User: A tryptophan sits at the heart of the site on my target, a bacterial tetratricopeptide repeat-containing protein.

Target sequence: MNKLPNKIYKKITDLCMLGDRLAEKKKYSEAINVYFEALDLLPKPETNWDAATWILTAIGDTDFLMGNYEAGRDNLIAVMHCPNAIGNPFIHLRLGQCQYELEEYDRAADELARAFIIEGEELFAQEDEKYLNFIKSKLEEPEGGW

Starting minibinder, 78 residues: GIAELYNFFQKMIFVLNYKFDDLNEDELNELIDELEEELDEILEDAVKKGEITEEARKKYKERFEKMRKKYIEMHRSK

Folding the sequences together gives this model.
């Protein structure tokens, strides 16, 4: 696999850090623009790169926080084709949340269950309680808790 | 909080994989130590704000240590 040129690596890192700061300040539209600028620097196919996982997760998270659930769902599905994405409970959480809001409840249950089984209730602690309540209604708790 | 923590782990994977072949074992350990300092700051802040428990902090530190061992073992196998 070809390695990113050092100049591109540094620019992607800088853009993602800027995007993170913008999102922290709730400047979501600006954050998304910056994240897509970083994504556009990746050689095609963009989904082959570790950076794409970081960038698309950040975009999908930002989409969710803005209430852009269709975009968030689509971007988070795209990240599942990127390296080290499957099994990351935060990616599964955000995808499931977007699917829940789009009333795709069977798919949402699948993703939220993956997130819950991997990380437990703590992952949901800063989220609206409806998501945790939803997935607990779908799962039988093992003896002794999860 | 939790979002910042998972963003950190994704950044960590990107950085380590990018630099893996360019570093000797000592340099790799130094990079991992720097990442651990950043993780420790994130975890301390999250505990202070009540976003995670001390038990969760321990779990995330154990996860980081498993990743450290994985990268060191992979590097030694080259």
């Amino acid at each position: 696999m070809n390695k990113l040129p050092n100049k591109i690596y540094k620019k992607i890192t800088d853009l993602c850090m800027l995007g993170d700061r913008l999102a922290e300040k709730k400047k979501y539209s600006e954050a998304i623009n910056v994240y897509f600028e970083a994504l556009d620097l990746l050689p095609k196919p963009e989904t082959n790169w570790d950076a794409a996982t970081w960038i698309l997760t950040a975009i999908g998270d930002t989409d969710f926080l803005m209430g852009n659930y269709e975009a968030g769902r689509d971007n988070l599905i795209a990240v599942m084709h990127c390296p080290n994405a499957i099994g990351n409970p935060f990616i599964h959480l955000r995808l499931g949340q977007c699917q829940y809001e789009l009333e795709e409840y069977d798919r949402a249950a699948d993703e939220l269950a993956r997130a819950f089984i991997i990380e437990g209730e703590e992952l949901f602690a800063q989220e609206d309680e409806k998501y945790l309540n939803f997935i607990k209604s779908k799962l039988e708790e093992p003896e002794g808790g999860w | 909080g939790i979002a910042e923590l998972y963003n950190f782990f994704q950044k960590m994977i990107f950085v380590l994989n990018y630099k893996f072949d360019d570093l000797n074992e000592d340099e790799l350990n130094e990079l991992i130590d720097e990442l651990e300092e950043e993780l420790d700051e994130i975890l301390e802040d999250a505990v202070k704000k009540g976003e995670i428990t001390e038990e969760a902090r321990k779990k995330y530190k154990e996860r980081f240590e498993k990743m450290r061992k994985k990268y060191i073992e992979m590097h030694r196998s080259k």

How do they meet?

Expert: The binder's first helix lies across that tryptophan, Trp54, while its third helix meets target Glu119 and Glu122. All structures and binding outcomes here are computed, not measured, and may be mistaken. Each round edits the current lead, the best binder so far, and is judged against it.

User: Is tyrosine 18 to threonine, with arginine 63 to histidine, a gain in affinity?

Expert: No, predicted affinity falls. Binder Tyr18 lay against target Lys3, Leu4 and Tyr9, and binder Arg63 formed a salt bridge with Glu119. The variant cannot be placed reliably, so its contacts offer no explanation.

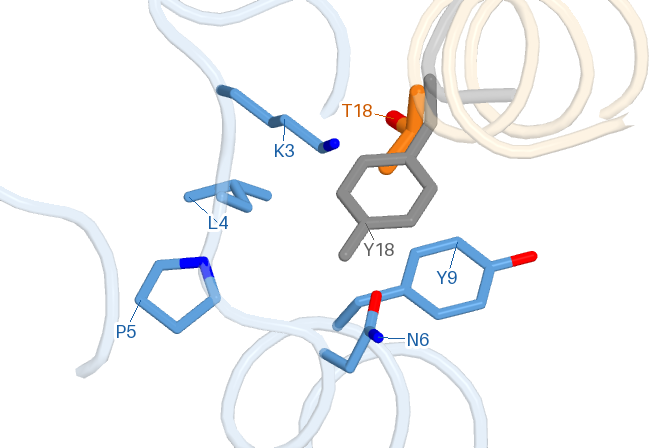
Tyrosine 18 to threonine is shown with the old side chain gray, the new orange, and target residues including Lys3, Leu4 and Tyr9 blue. Only one of the repeated predictions is pictured each time, with dashes for its possible hydrogen bonds; the text follows the consensus of the predictions, so the two can differ.

User: With tyrosine 6 to histidine and alanine 56 to glycine, would the complex be more or less stable?

Expert: About equally stable, as modelled. Histidine preserves tyrosine's contacts with target Pro89 and Phe90 and its hydrogen bond to Glu119. Glycine gives up most of alanine's contact with target Glu122.

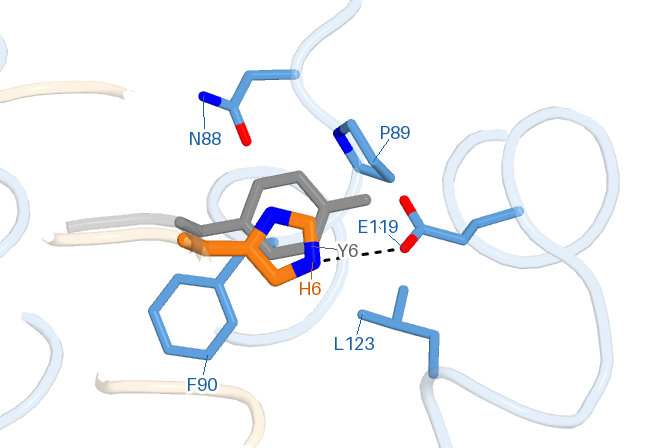
Tyrosine 6 to histidine appears beside target Pro89, Phe90 and Glu119.

User: Could glutamate 4 to lysine give a tighter hold?

Expert: Yes, a tighter hold is predicted. This first-helix glutamate had no lasting partner, whereas lysine forms a salt bridge with target Glu24. Complementing that negative charge probably explains the gain. The edit joins the current lead.

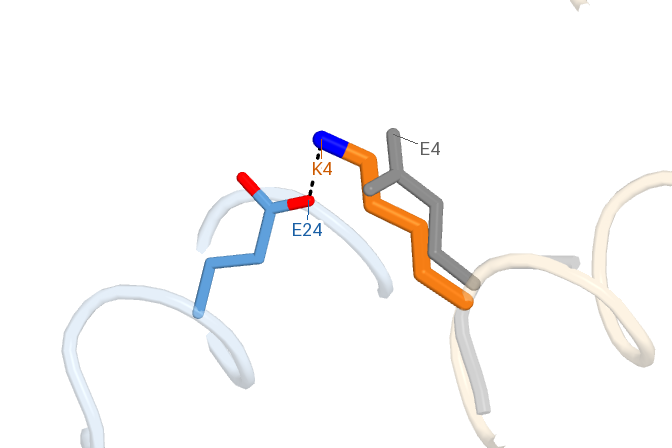
Glutamate 4 to lysine appears beside target Glu24.

User: Tell me whether aspartate 22 to glutamate improves affinity.

Expert: No, computed affinity is steady. Either acid pairs with target Lys3, despite their different lengths.

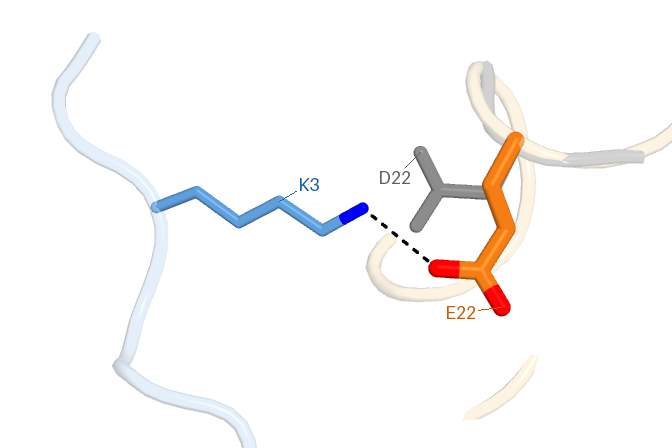
Aspartate 22 to glutamate appears beside target Lys3.

User: Estimate whether lysine 19 to arginine improves, impairs or maintains binding.

Expert: It is expected to maintain binding. Both long, positive side chains rest against target Tyr9.

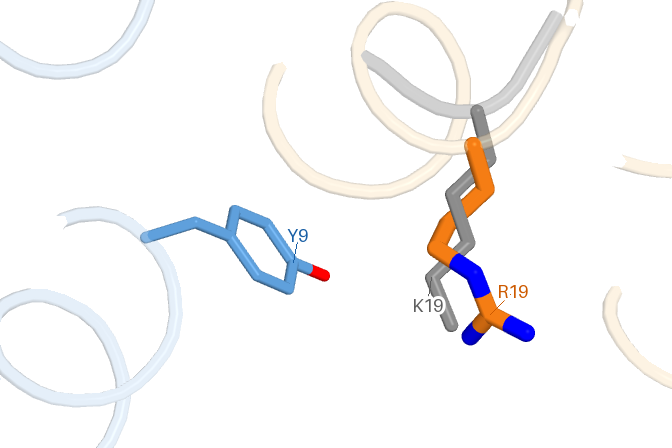
Lysine 19 to arginine appears beside target Tyr9.

User: Would I regret ordering alanine 3 to tryptophan with glutamine 10 to threonine?

Expert: Not really; predicted binding is unchanged. Tryptophan trades alanine's contact with target Phe90 for Asp20, Ala58 and Asp61. Threonine, like glutamine, lies against target Thr53 and Trp54.

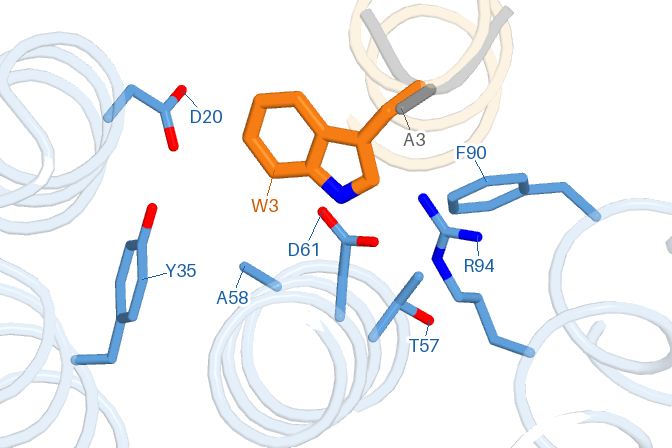
Alanine 3 to tryptophan appears among target Asp20, Ala58, Asp61 and Phe90.

User: Does asparagine 7 to serine, with glutamine 10 to leucine, raise affinity?

Expert: Yes, modelled affinity improves, and both edits enter the current lead. Serine keeps the hydrogen bond to target Trp54 but loses the one to Asp20. Leucine retains contact with target Thr53 and Trp54 and adds Thr57. A nonpolar side chain plausibly suits the ring and methyl groups there, though neither edit is tested alone.

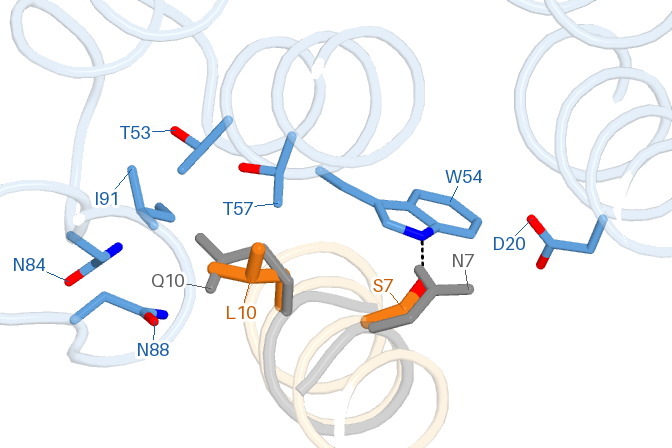
Glutamine 10 to leucine and asparagine 7 to serine appear with target Asp20, Thr53, Trp54 and Thr57.

User: Would lysine 11 to valine plus aspartate 22 to tryptophan make the complex more or less stable?

Expert: Far less stable, by prediction. Valine still touches target Trp54, but tryptophan forfeits the salt bridge to target Lys3 and finds no steady partner. That loss may matter, as may shortening binder Lys11.

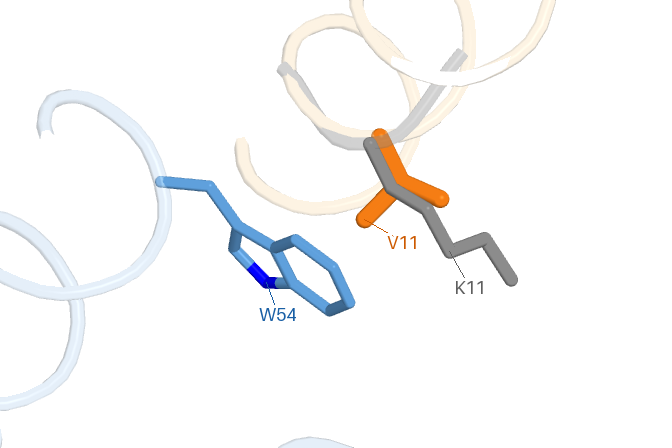
Lysine 11 to valine appears beside target Trp54.

User: Could tyrosine 18 to histidine tighten the hold?

Expert: No, the modelled hold stays similar. The smaller ring still sits against target Lys3, Leu4 and Tyr9 and hydrogen-bonds to Asn6, though the bond to Leu4's backbone goes.

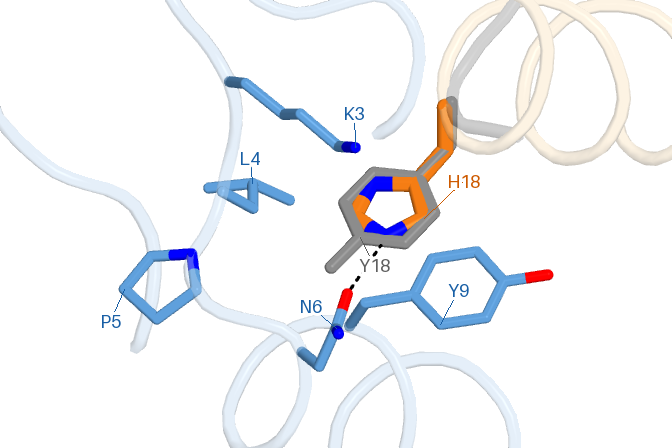
Tyrosine 18 to histidine appears with target Lys3, Leu4, Asn6 and Tyr9.

User: Tell me whether asparagine 17 to isoleucine, with threonine 53 to lysine, improves affinity.

Expert: No, predicted affinity drops. Isoleucine touches target Asp50 but cannot supply asparagine's hydrogen bond. That seems the likelier cause, since binder loop position 53 only grazes target Glu122 either way.

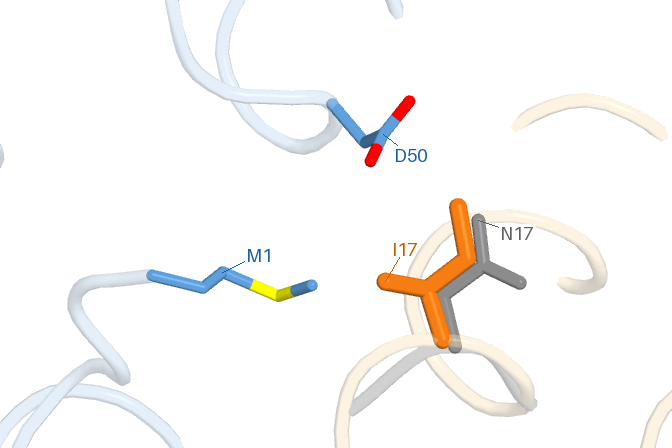
Asparagine 17 to isoleucine appears beside target Met1 and Asp50.

User: Would tyrosine 18 to glutamine with lysine 19 to glutamate improve, impair or maintain binding?

Expert: Maintain it, the prediction suggests. Glutamine loses tyrosine's contacts with target Lys3 and Asn6 but keeps Tyr9 and the hydrogen bond to Leu4's backbone. Glutamate stays against target Tyr9 and adds a hydrogen bond there, perhaps compensating.

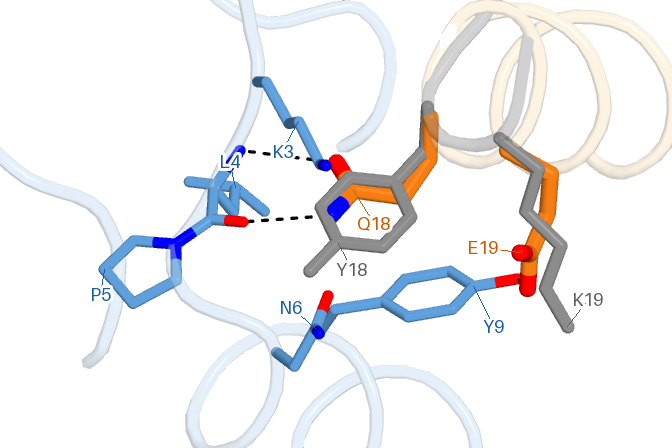
Tyrosine 18 to glutamine and lysine 19 to glutamate appear with target Lys3, Leu4 and Tyr9.

User: Is isoleucine 52 to arginine something I'd regret ordering?

Expert: Not really; computed binding is about the same. This loop position, previously without a stable partner, gains a salt bridge and a hydrogen bond with target Glu122. The contacts don't explain why no benefit follows.

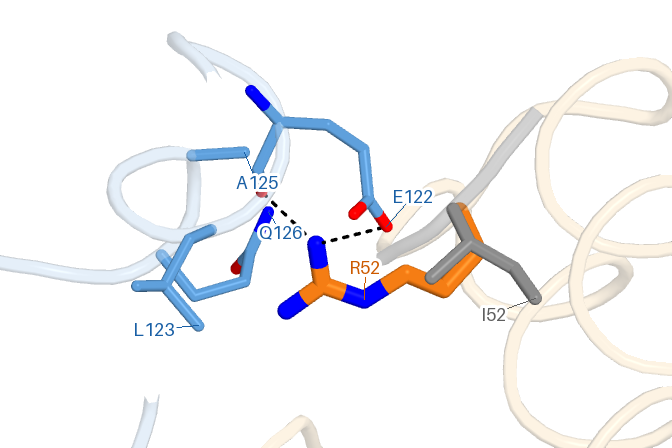
Isoleucine 52 to arginine appears near target Glu122, Leu123 and Gln126.

User: Is isoleucine 2 to methionine, with tyrosine 18 to glutamate, a gain in affinity?

Expert: No, predicted affinity is unchanged. Methionine settles against target Leu123, which isoleucine only brushed. Glutamate loses some of tyrosine's hydrogen bonding but still meets target Lys3 and Tyr9 and bonds to Leu4's backbone.

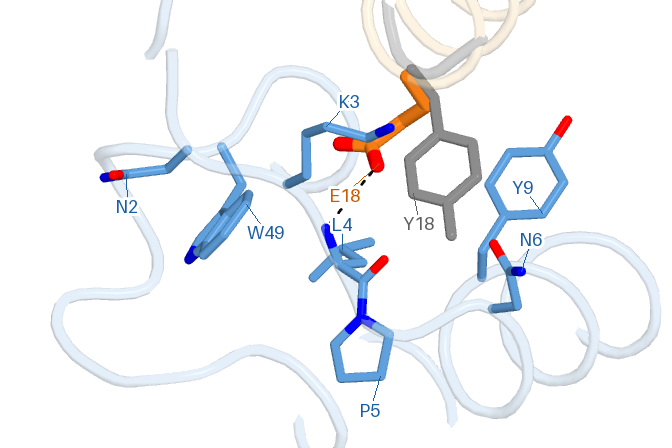
Tyrosine 18 to glutamate appears with target Lys3, Leu4 and Tyr9.

User: If asparagine 17 to tyrosine went in, would the complex be more or less stable?

Expert: Much less stable, as modelled. The bulky ring scarcely contacts target Asp50, and asparagine's hydrogen bond disappears. Together with the isoleucine round, this suggests that the bond matters.

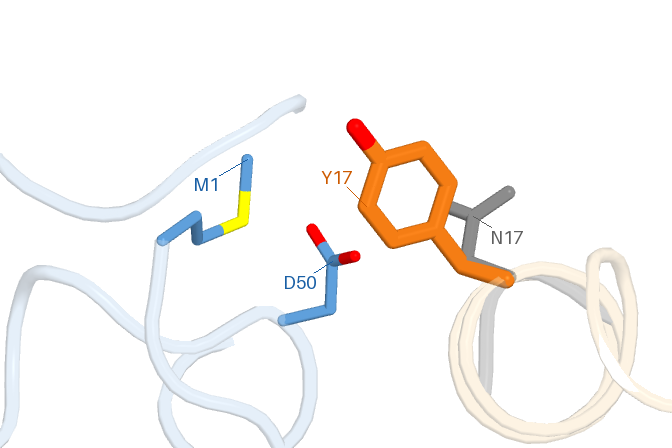
Asparagine 17 to tyrosine appears beside target Met1 and Asp50.

User: Could alanine 3 to valine give a tighter hold?

Expert: No, a looser hold is predicted. Both residues touch target Phe90, so the contacts leave this unexplained.

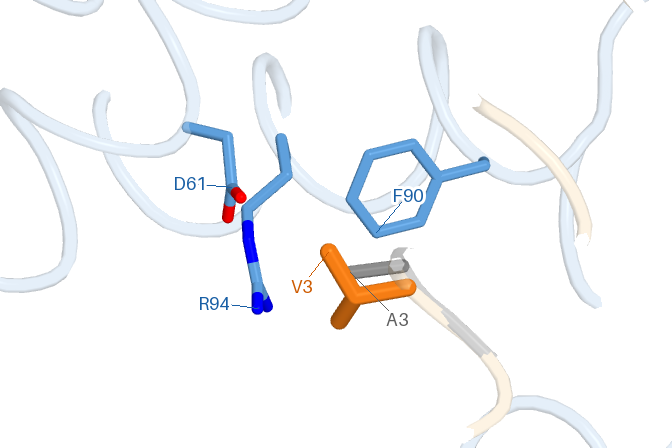
Alanine 3 to valine appears among target Asp61, Phe90 and Arg94.

User: Tell me whether leucine 10 to histidine, with tyrosine 18 to valine, improves affinity.

Expert: No, computed affinity drops sharply. Leucine covered target Thr53, Trp54 and Thr57, while tyrosine engaged target Lys3, Leu4 and Tyr9. No dependable bound arrangement emerges for the variant, so either edit or both could be responsible.

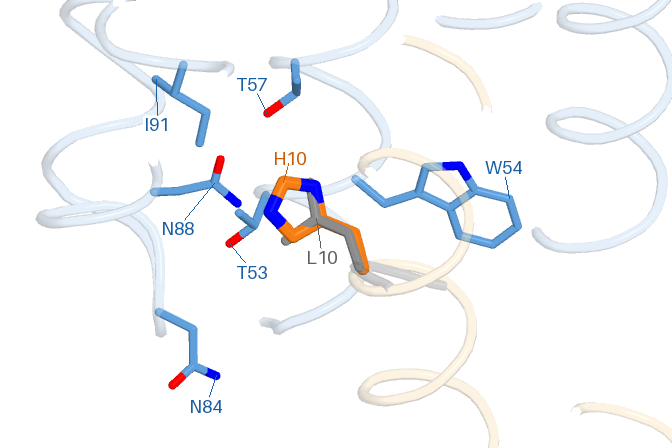
Leucine 10 to histidine appears with target Thr53, Trp54 and Thr57.

User: Estimate whether alanine 3 to serine with tyrosine 18 to glutamine improves, impairs or maintains binding.

Expert: The pair is expected to improve binding and joins the current lead. Serine exchanges alanine's contact with target Phe90 for hydrogen bonds to Asp61 and Arg94; a hydroxyl can both donate and accept. Glutamine keeps tyrosine's packing against target Lys3, Leu4 and Tyr9 and its bond to Leu4's backbone. Serine's new bonds may drive the gain, but no round isolates them.

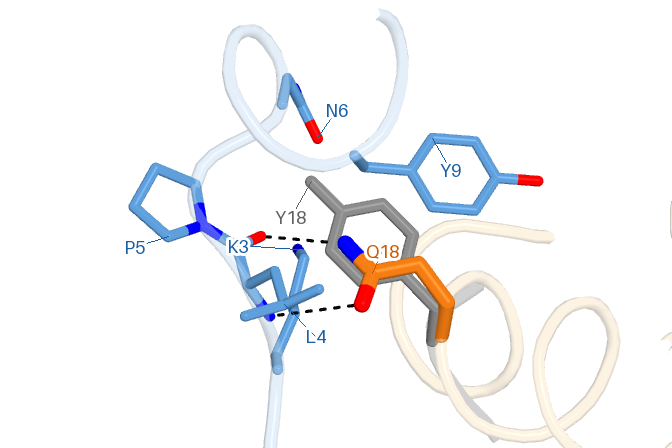
Tyrosine 18 to glutamine appears with target Lys3, Leu4 and Tyr9.

User: Would I regret ordering glutamate 51 to leucine with alanine 56 to glycine?

Expert: Not really; predicted binding holds level. Leucine in the loop meets target Gln126 as glutamate did. Glycine largely lets go of target Glu122, while binder Lys59 gains a salt bridge to it.

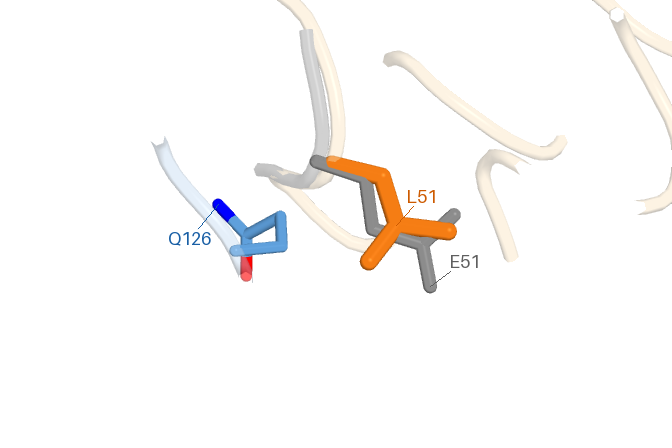
Glutamate 51 to leucine appears beside target Gln126.

User: Does serine 3 to leucine, with glutamine 18 to aspartate, raise affinity?

Expert: No, it greatly reduces predicted affinity. Leucine touches target Phe90 but sacrifices the hydrogen bonds to Asp61 and Arg94. The shorter aspartate still bonds to target Leu4's backbone but no longer packs against that residue. Binder Ile2 also loses its packing, and binder Lys19 comes near the like-charged target Lys3. Any of these could contribute.

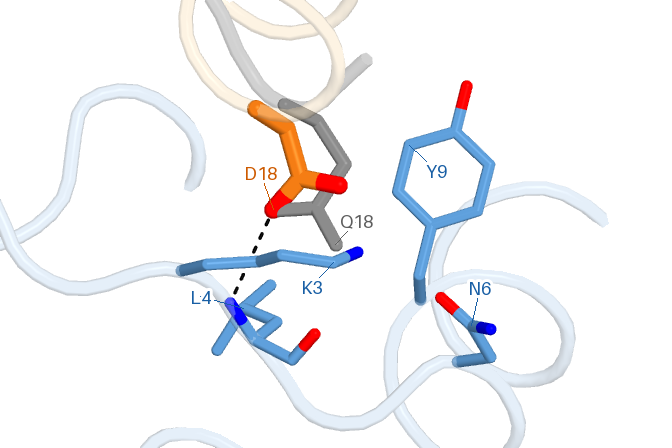
Glutamine 18 to aspartate appears with target Lys3, Leu4 and Tyr9.

User: Which design ranks best overall?

Expert: The one combining alanine 3 to serine, glutamate 4 to lysine, asparagine 7 to serine, glutamine 10 to leucine and tyrosine 18 to glutamine. It is predicted to bind far better than the start, with a confidently modelled interface.

Its sequence: GISKLYSFFLKMIFVLNQKFDDLNEDELNELIDELEEELDEILEDAVKKGEITEEARKKYKERFEKMRKKYIEMHRSK

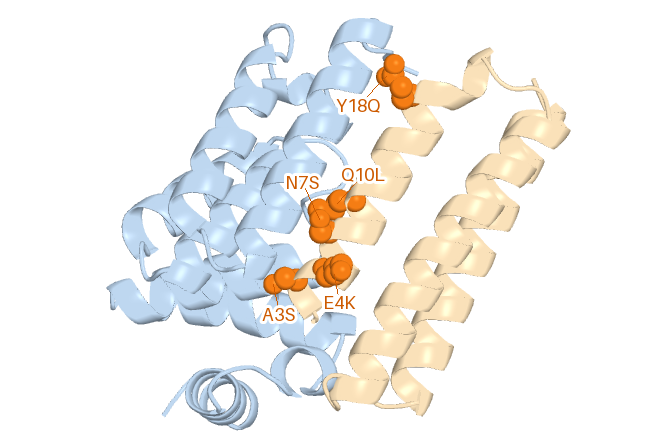
The whole complex shows the target pale blue and the binder pale orange, with side chains that differ from the start as orange spheres.

User: What does this target want from a binder?

Expert: The predictions favor a first helix with a nonpolar center and polar partners on either side. Binder Leu10, Lys11 and Phe14 lie against target Trp54, and binder Ser7 hydrogen-bonds to it. On one side, they favor a hydroxyl at position 3 for target Asp61 and Arg94, and a positive charge at 4 for target Glu24. On the other, they favor asparagine at 17 for target Asp50 and an acid at 22 for target Lys3. Binder Tyr6 and Arg63 engage target Glu119.

Binder position 18 tolerates tyrosine, histidine, glutamine or glutamate, all of which pack against target Leu4 and Tyr9. Added loop contacts bring no predicted gain.

The predictions argue against valine at binder position 3 and against losing the hydrogen bond at 17. Less certainly, because the edits come in pairs, they disfavor leucine at 3, histidine at 10, valine at 11, short side chains at 18, and removing the salt bridges at 22 or 63.